# Mutating an antibody Fv against YbeY

A tyrosine, preceded by a proline and followed by two aspartates, sits in a loop of the target, endoribonuclease YbeY from Acidiferrobacter. The binder is an antibody Fv, with VH and VL each numbered sequentially. All structures and binding outcomes here are computer predictions, not measurements.

Target sequence: MHIDLAVACDDCAVPSRPALVRWCKAALTEAEGSVRVGLRVVAEPEAAELNGRFRGRPGPTNVLSFPYDDVSLGKTRFLGDIVICAPLVKAEAARAGCPENAHWAHLVIHGILHLQGFDHETDQDARVMEARETRILTGLGFTDPYR

Starting Fv: VH: DVQLQESGPSLVKPSQTLSLTCSVTGDSVSKGYWSWIRKFPGNRLEYMGFVHNKEDIFYNPSLKSRISITRDTSKNQYYLDLNSVTTEDTATYYCANRILAYWGQGTLVTVSA VL: DIVLTQSPATLSVTPGNSVSLSCRASQSVQFRLHWYQQKSHESPRLLIKYADYLESGIPSRFSGSGSGTDFTLSINSVETEDFGMYFCQQDLLGLWTFGGGTKLEIK

Co-folded model of the target and the binder:
Amino acid sequence: MHIDLAVACDDCAVPSRPALVRWCKAALTEAEGSVRVGLRVVAEPEAAELNGRFRGRPGPTNVLSFPYDDVSLGKTRFLGDIVICAPLVKAEAARAGCPENAHWAHLVIHGILHLQGFDHETDQDARVMEARETRILTGLGFTDPYR
Amino acid sequence: DVQLQESGPSLVKPSQTLSLTCSVTGDSVSKGYWSWIRKFPGNRLEYMGFVHNKEDIFYNPSLKSRISITRDTSKNQYYLDLNSVTTEDTATYYCANRILAYWGQGTLVTVSA
Amino acid sequence: DIVLTQSPATLSVTPGNSVSLSCRASQSVQFRLHWYQQKSHESPRLLIKYADYLESGIPSRFSGSGSGTDFTLSINSVETEDFGMYFCQQDLLGLWTFGGGTKLEIK
């Protein structure tokens, strides 16, 4: 598992690379082969620009996923890119009264599942994805994020 | 293997809407990201935008007031509409997947009175 | 916006010689740089993806290198079928942009 990490956010608390790698690996549906993912950590202005550009919505959002279709880099699969807005992660964790790292782990796992083709456009798809997120997070020692 | 094919008019009058269709075989338009690109006289390429689903669409800011990219999953097709064309919109138009690994053959559209 | 500047605009070469084509990004695109070939009356063809990964079916005389802002496409022992246009393209975080192209022509 390889993460191309770019931190484009001044004064942001970002989890350690080993933690990010551990969370991404736990979210992989296939354990075999080498996997590569891009991860960009941004502040609210850039998150808002990307959310407006790619989702047509005003304001920042906490995570955006950009999946790549069937990309192979030799023996490595490139899943795509994830963008996480660190100030929103902090604010949302504070509002929910949960550990900041737990919220980070949830959003990273959520993003990795999206890169692999999970979605939540229907109620059934949402339940499948949320059940998988909960299983992964509790297996890592975190609480259920949907309680 | 994935194949893409553009279809539509080769001549459009100024101020009209340019409408093109991309037919996809070997993959589903319901998944992934599907793009339009154009090549102007003089070999300049411009990425126009993509469609994934109705909440995940991108338009080049230079075109955003005039461009619409839509899809029909039942026909496995996606579409380009470019409004209010001028002679500056004369180009060869290509459909392609997001990673630009598969391209259609291209269709020349001339905007002329 | 990220601007890609390709140089030279035109490169004349005798078949059998080797060449290098340059692409410079206005800001870092990490490894997210791709190379295309377009011959007259043909669609662009992907040669190199993600800076240095050769696309399946592309001859090994093509190679890519670089990261960040400076990228190179190399062609060892140019063949007559290699003449045409070469474009770089970046896909970092949404707005995909193309370079202006380098025309490879017979000397």
């Amino acid at each position: 598992m390889h993460i191309d990490l770019a931190v484009a956010c001044d004064d942001c608390a970002v989890p350690s690379r080993p933690a990010l790698v551990r969370w991404c690996k736990a979210a992989l549906t296939e354990a075999e082969g080498s996997v590569r993912v891009g991860l960009r950590v941004v502040a609210e202005p850039e998150a808002a620009e990307l959310n407006g550009r790619f989702r047509g919505r005003p304001g920042p959002t906490n995570v955006l996923s950009f999946p790549y279709d069937d990309v192979s880099l030799g023996k490595t699969r490139f899943l795509g890119d994830i963008v996480i807005c660190a100030p929103l992660v902090k604010a949302e964790a504070a509002r929910a009264g949960c550990p900041e790292n737990a919220h980070w782990a949830h959003l990273v796992i959520h993003g990795i599942l999206h890169l692999q083709g999970f979605d939540h456009e229907t109620d059934q798809d949402a339940r499948v994805m949320e059940a998988r997120e909960t299983r992964i997070l509790t297996g890592l020692g975190f609480t259920d994020p949907y309680r | 293997d994935v194949q893409l094919q553009e279809s539509g008019p080769s001549l459009v009058k100024p101020s009209q809407t340019l409408s093109l269709t991309c037919s996809v075989t070997g993959d589903s338009v319901s998944k992934g990201y599907w793009s339009w690109i154009r090549k102007f006289p003089g070999n300049r390429l411009e990425y126009m935008g993509f469609v994934h689903n109705k909440e995940d669409i991108f338009y080049n800011p230079s075109l955003k007031s005039r461009i619409s990219i839509t899809r029909d999953t039942s026909k496995n097709q996606y579409y380009l509409d470019l409004n209010s064309v001028t002679t500056e919109d004369t180009a060869t138009y290509y459909c392609a997947n997001r990673i630009l690994a598969y391209w259609g053959q291209g269709t020349l559209v001339t905007v002329s009175a | 916006d990220i601007v890609l500047t390709q140089s030279p605009a035109t490169l004349s070469v005798t078949p059998g010689n080797s060449v290098s084509l340059s692409c410079r990004a206005s800001q870092s695109v990490q490894f997210r740089l791709h190379w295309y070939q377009q011959k007259s009356h043909e669609s662009p063809r992907l040669l190199i993806k993600y800076a240095d990964y050769l696309e399946s079916g592309i001859p090994s005389r093509f190679s890519g290198s670089g990261s960040g802002t400076d990228f190179t496409l190399s062609i060892n022992s140019v063949e007559t079928e290699d003449f045409g246009m070469y474009f770089c393209q970046q896909d970092l975080l949404g707005l995909w942009t193309f370079g202006g192209g380098t025309k490879l022509e017979i000397k």

Each trial is built on and compared with the working design, the best so far. Initially this is the starting Fv, which has no reliable modelled pose.

## Trial 1: VL Y50K and Y53P

Two CDR-L2 tyrosines, neither with assignable contacts, become lysine and proline. Predicted affinity is lower. The pose remains uncertain, so contacts offer no explanation, and neither mutation can be blamed individually. Both are discarded.

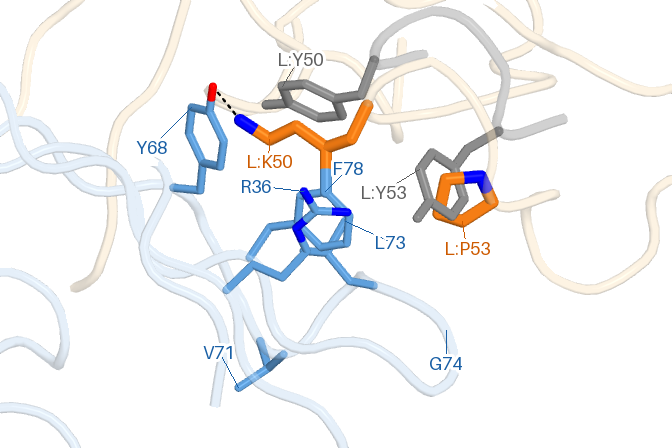
VL Y50K and Y53P with target R36, Y68, V71, L73, G74 and F78; old side chains are gray, new ones orange and target residues blue. Only one of the repeated predictions is pictured each time, with dashes for its possible hydrogen bonds; some don't hold up in repeat predictions, and the text doesn't count them.

## Trial 2: VL Y50H

VL Y50, its partners still unknown, changes alone to histidine, a smaller and more polar ring. The mutation is predicted to be neutral. With no trustworthy pose for either version, this says little about the position's needs. Tyrosine stays.

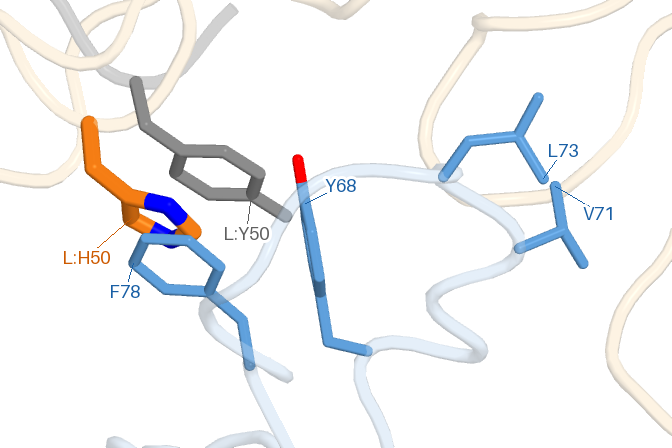
VL Y50H with target Y68, V71, L73 and F78.

## Trial 3: VH I57R and F58Y

In CDR-H2, where contacts are likewise undefined, VH I57 becomes arginine and VH F58 gains a hydroxyl. The pair is predicted to be beneficial and enters the working design.

A credible pose now appears. VH Y58 lies against target R53 and F54 in a helix, while VH R57 only grazes F54. Tyrosine plausibly suits both an arginine and an aromatic neighbor, but the gain belongs to the two mutations together.

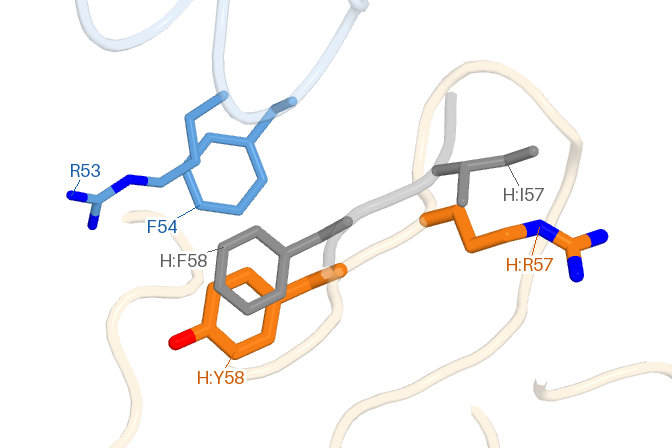
VH I57R and F58Y with target R53 and F54.

## Trial 4: VL L95M

VL L95 in CDR-L3 rests against the same target R53 and F54. With methionine, predicted affinity is essentially unchanged. The new side chain merely brushes R53, suggesting that close packing here is not critical. Leucine is retained.

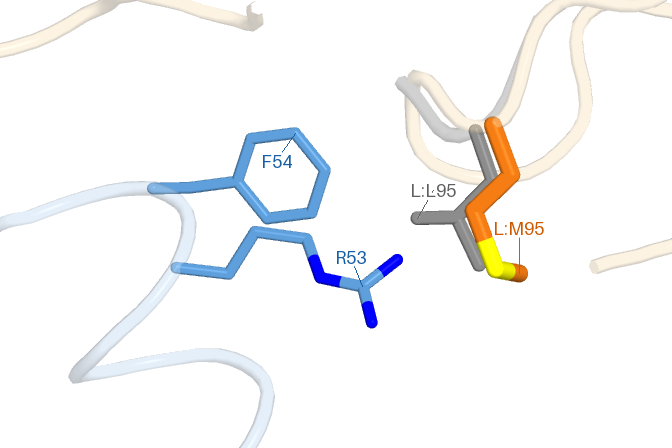
VL L95M with target R53 and F54.

## Trial 5: VH R98N

VH R98 in CDR-H3 packs against the loop tyrosine, target Y68. Shortening it to asparagine is predicted to destabilize the complex severely, and the pose becomes unreliable. Asparagine probably lacks the reach to cover the ring, and it removes a positive charge near an acidic loop. Arginine stays.

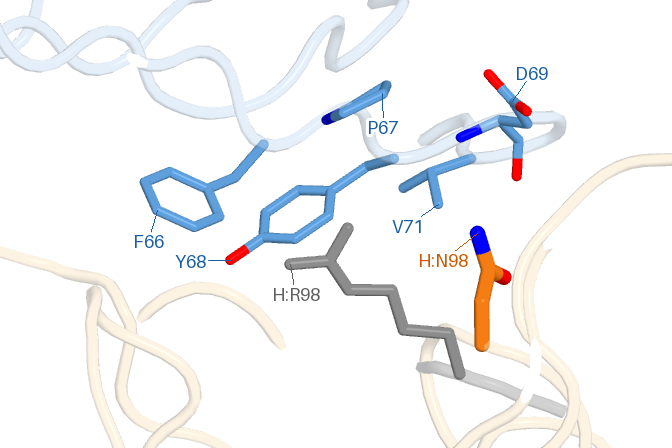
VH R98N, overlaid on the working design's pose, with target F66, P67, Y68, D69 and V71.

## Trial 6: VL Q30D

VL Q30 in CDR-L1 contacts target A6. Aspartate is expected to reduce affinity, and the model no longer settles on a pose. A shorter, charged side chain may fit poorly beside alanine and the nearby target D4. The mutation is dropped.

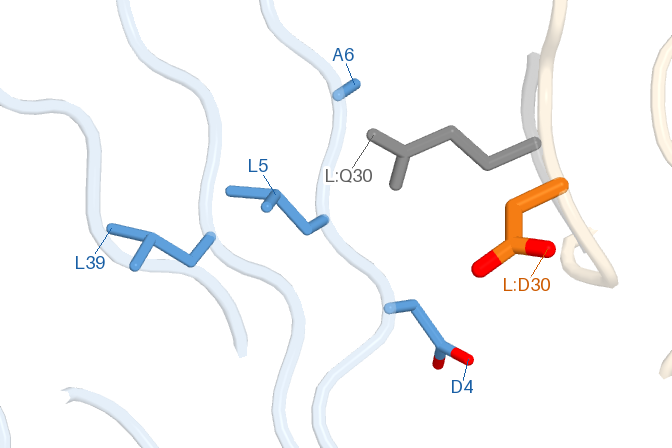
VL Q30D with target D4, L5, A6 and L39.

## Trial 7: VH Y58I

Isoleucine replaces the ring that lies on target R53 and F54. Predicted affinity falls, and no dependable pose remains. A branched aliphatic group probably cannot reproduce the flat contact. A ring alone may not suffice either, since the starting Fv, with VH F58 and I57, also lacks a pose. VH Y58 is kept.

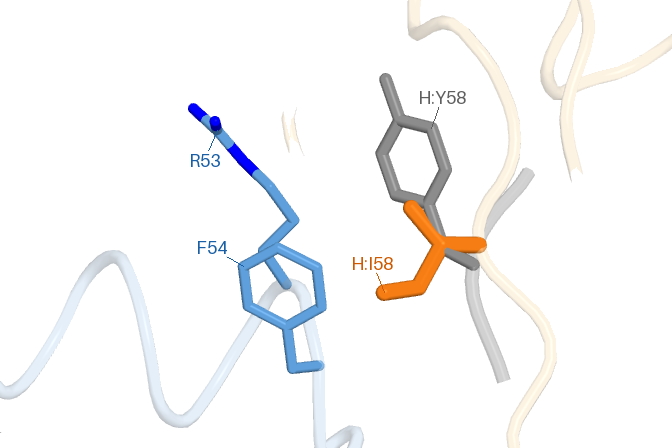
VH Y58I with target R53 and F54.

## Trial 8: VL Y53R

In the working design, VL Y53 hydrogen-bonds to target R36 and packs against L73. Arginine here is predicted to be strongly deleterious, leaving the pose unresolved. Losing the ring is a likely cause, perhaps compounded by a positive charge facing R36. Tyrosine remains.

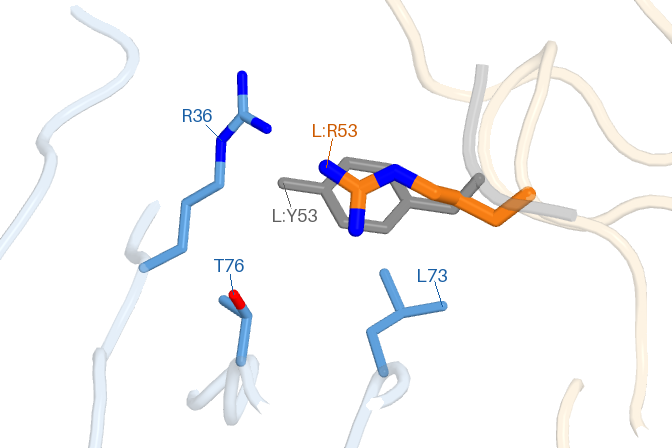
VL Y53R with target R36, L73 and T76.

## Trial 9: VH G32N

VH G32 in CDR-H1 makes glancing contact with target D69. Predicted affinity is much lower with asparagine, and the Fv cannot be placed with confidence. There may be no room for a side chain, or the CDR may need a backbone shape that favors glycine. The mutation is rejected.

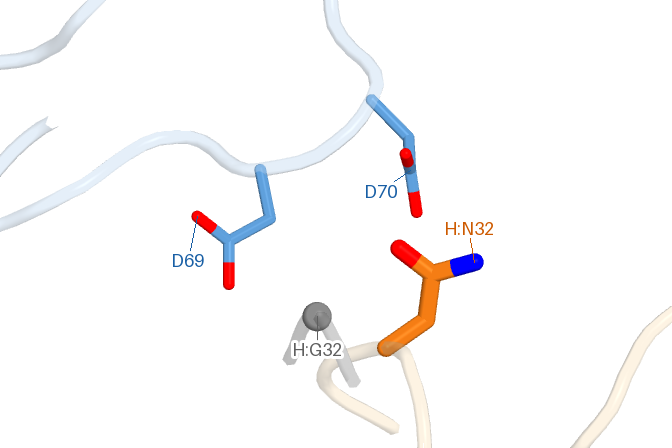
VH G32N, overlaid on the working design's pose, with target D69 and D70.

## Trial 10: VH G32S

The same glycine beside target D69 becomes serine. This is expected to reduce affinity, though less than asparagine does, and the pose is again uncertain. A penalty that grows with size fits crowding, without excluding a backbone effect. Glycine stays.

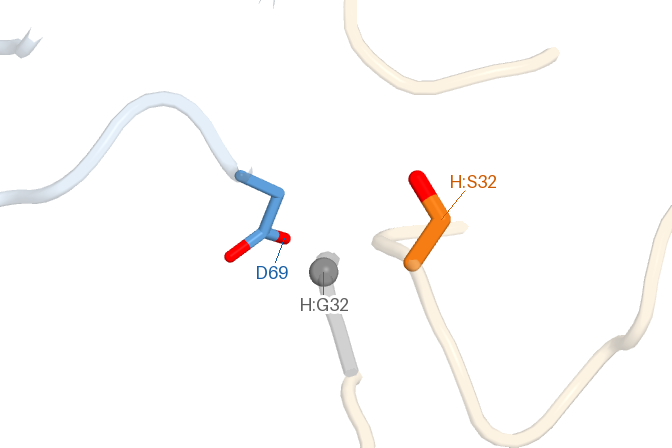
VH G32S with target D69.

## Trial 11: VL R32M

VL R32 in CDR-L1 packs against target Y68 and forms a salt bridge with D81 on a strand. Methionine is predicted to destabilize the complex greatly, and yields no reliable pose. It offers length without charge, which suggests that packing cannot replace the ion pair. Arginine is retained.

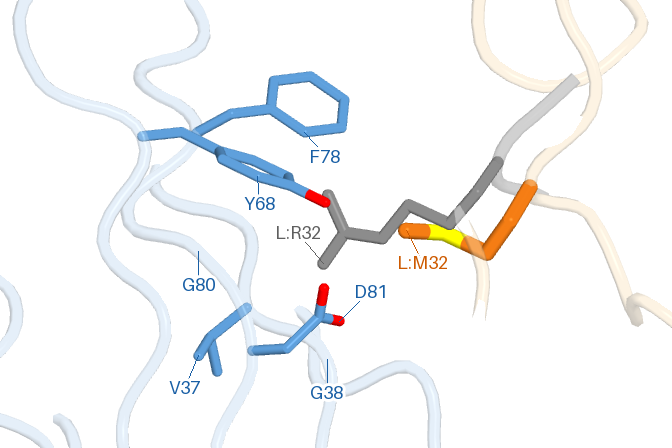
VL R32M, overlaid on the working design's pose, with target V37, G38, Y68, F78, G80 and D81.

## Trial 12: VL R32E

Glutamate reverses the charge of the residue that meets target Y68 and D81. Predicted affinity drops sharply, with no credible pose. Repulsion from D81 may contribute, but methionine also fares badly, so the shared cause is probably the loss of arginine's positive head group. VL R32 stays.

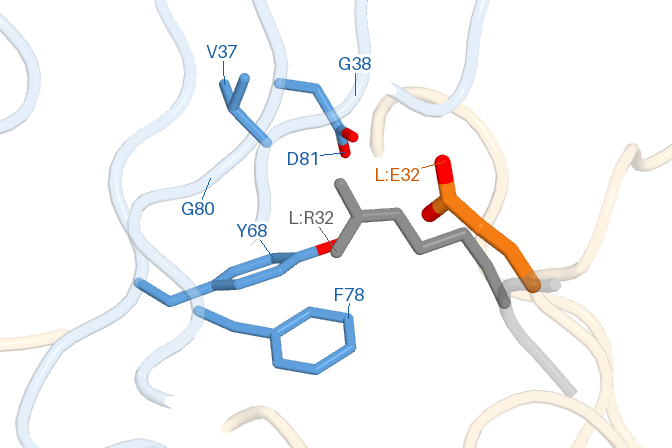
VL R32E with target V37, G38, Y68, F78, G80 and D81.

## Trial 13: VL Y53L

Leucine replaces the tyrosine that touches target R36 and L73. The mutation is predicted to be highly deleterious, and the pose is lost. Since both charged and hydrophobic replacements do poorly, the position seems to need tyrosine's flat ring, its hydroxyl or both. The working design is unchanged.

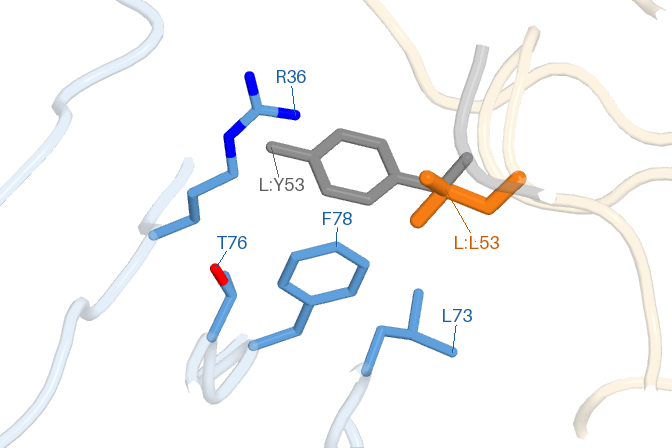
VL Y53L with target R36, L73, T76 and F78.

## Trial 14: VH D56M

VH D56 in CDR-H2 forms a salt bridge with target R55. Methionine is expected to enhance affinity substantially, and is carried forward.

VH M56 packs against target F66, and VH R57 gains a backbone-to-backbone hydrogen bond with target F54. Meanwhile, VL D1 loses its salt bridge with target R53, VL Q30 leaves A6, and VL L95 leaves F54. Covering an aromatic surface, with a small shift of the interface, apparently outweighs these losses and that of the original ion pair.

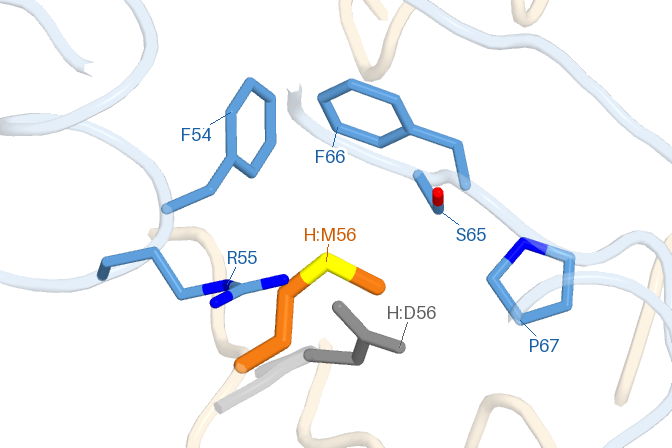
VH D56M with target F54, R55, S65, F66 and P67.

## Trial 15: VL D91F

VL D91 in CDR-L3 has no consistent contact with the target. Phenylalanine is predicted to stabilize the complex and joins the working design.

VL F91 packs against target Y68, as VH Y33 and VL F31 now do too. VL R32 adds packing against target D81, while VL Y53 loses L73. The likely benefit is an aromatic enclosure for Y68 in place of an unengaged carboxylate.

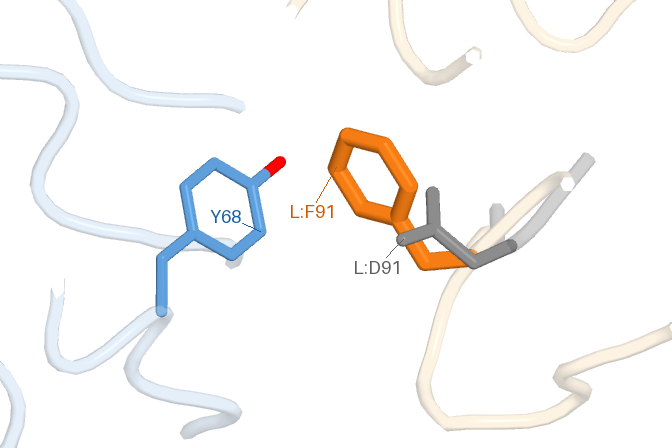
VL D91F with target Y68.

## The final design

The best design carries VH D56M, I57R and F58Y with VL D91F. Its predicted affinity is far higher than the starting Fv's, and its interface is modelled with confidence.

Final Fv: VH: DVQLQESGPSLVKPSQTLSLTCSVTGDSVSKGYWSWIRKFPGNRLEYMGFVHNKEMRYYNPSLKSRISITRDTSKNQYYLDLNSVTTEDTATYYCANRILAYWGQGTLVTVSA VL: DIVLTQSPATLSVTPGNSVSLSCRASQSVQFRLHWYQQKSHESPRLLIKYADYLESGIPSRFSGSGSGTDFTLSINSVETEDFGMYFCQQFLLGLWTFGGGTKLEIK

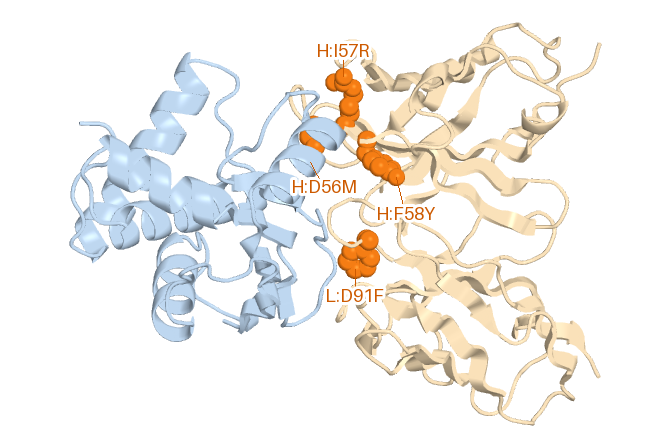
The final complex, with the target pale blue, the Fv pale orange and side chains that differ from the start as orange spheres.

## What the predictions favor

Target Y68 is the hub, and the predictions favor surrounding it with aromatic and hydrophobic side chains: VH Y33 and I99, and VL F31, Y50 and F91. VL R32 hydrogen-bonds to it and supplies a positive charge for target D81. The acidic loop takes polar partners, with VH H52 at target D69 and VL K49 and Y50 at D70.

Target R53, F54 and F66 favor broad packing, from tyrosine at VH 58 and methionine at VH 56, while VH E55 pairs with target R55. VL 95 tolerates leucine or methionine. Tyrosine is preferred at VL 53 and arginine at VH 98, although their partners shift, ending at target T76 and F78 for the former and V71 for the latter.

The predictions argue against adding a side chain at VH G32, removing the arginine at VL 32 or VH 98, swapping the tyrosine at VL 53 or VH 58 for a nonaromatic residue, and placing aspartate at VL 30, VL 91 or VH 56.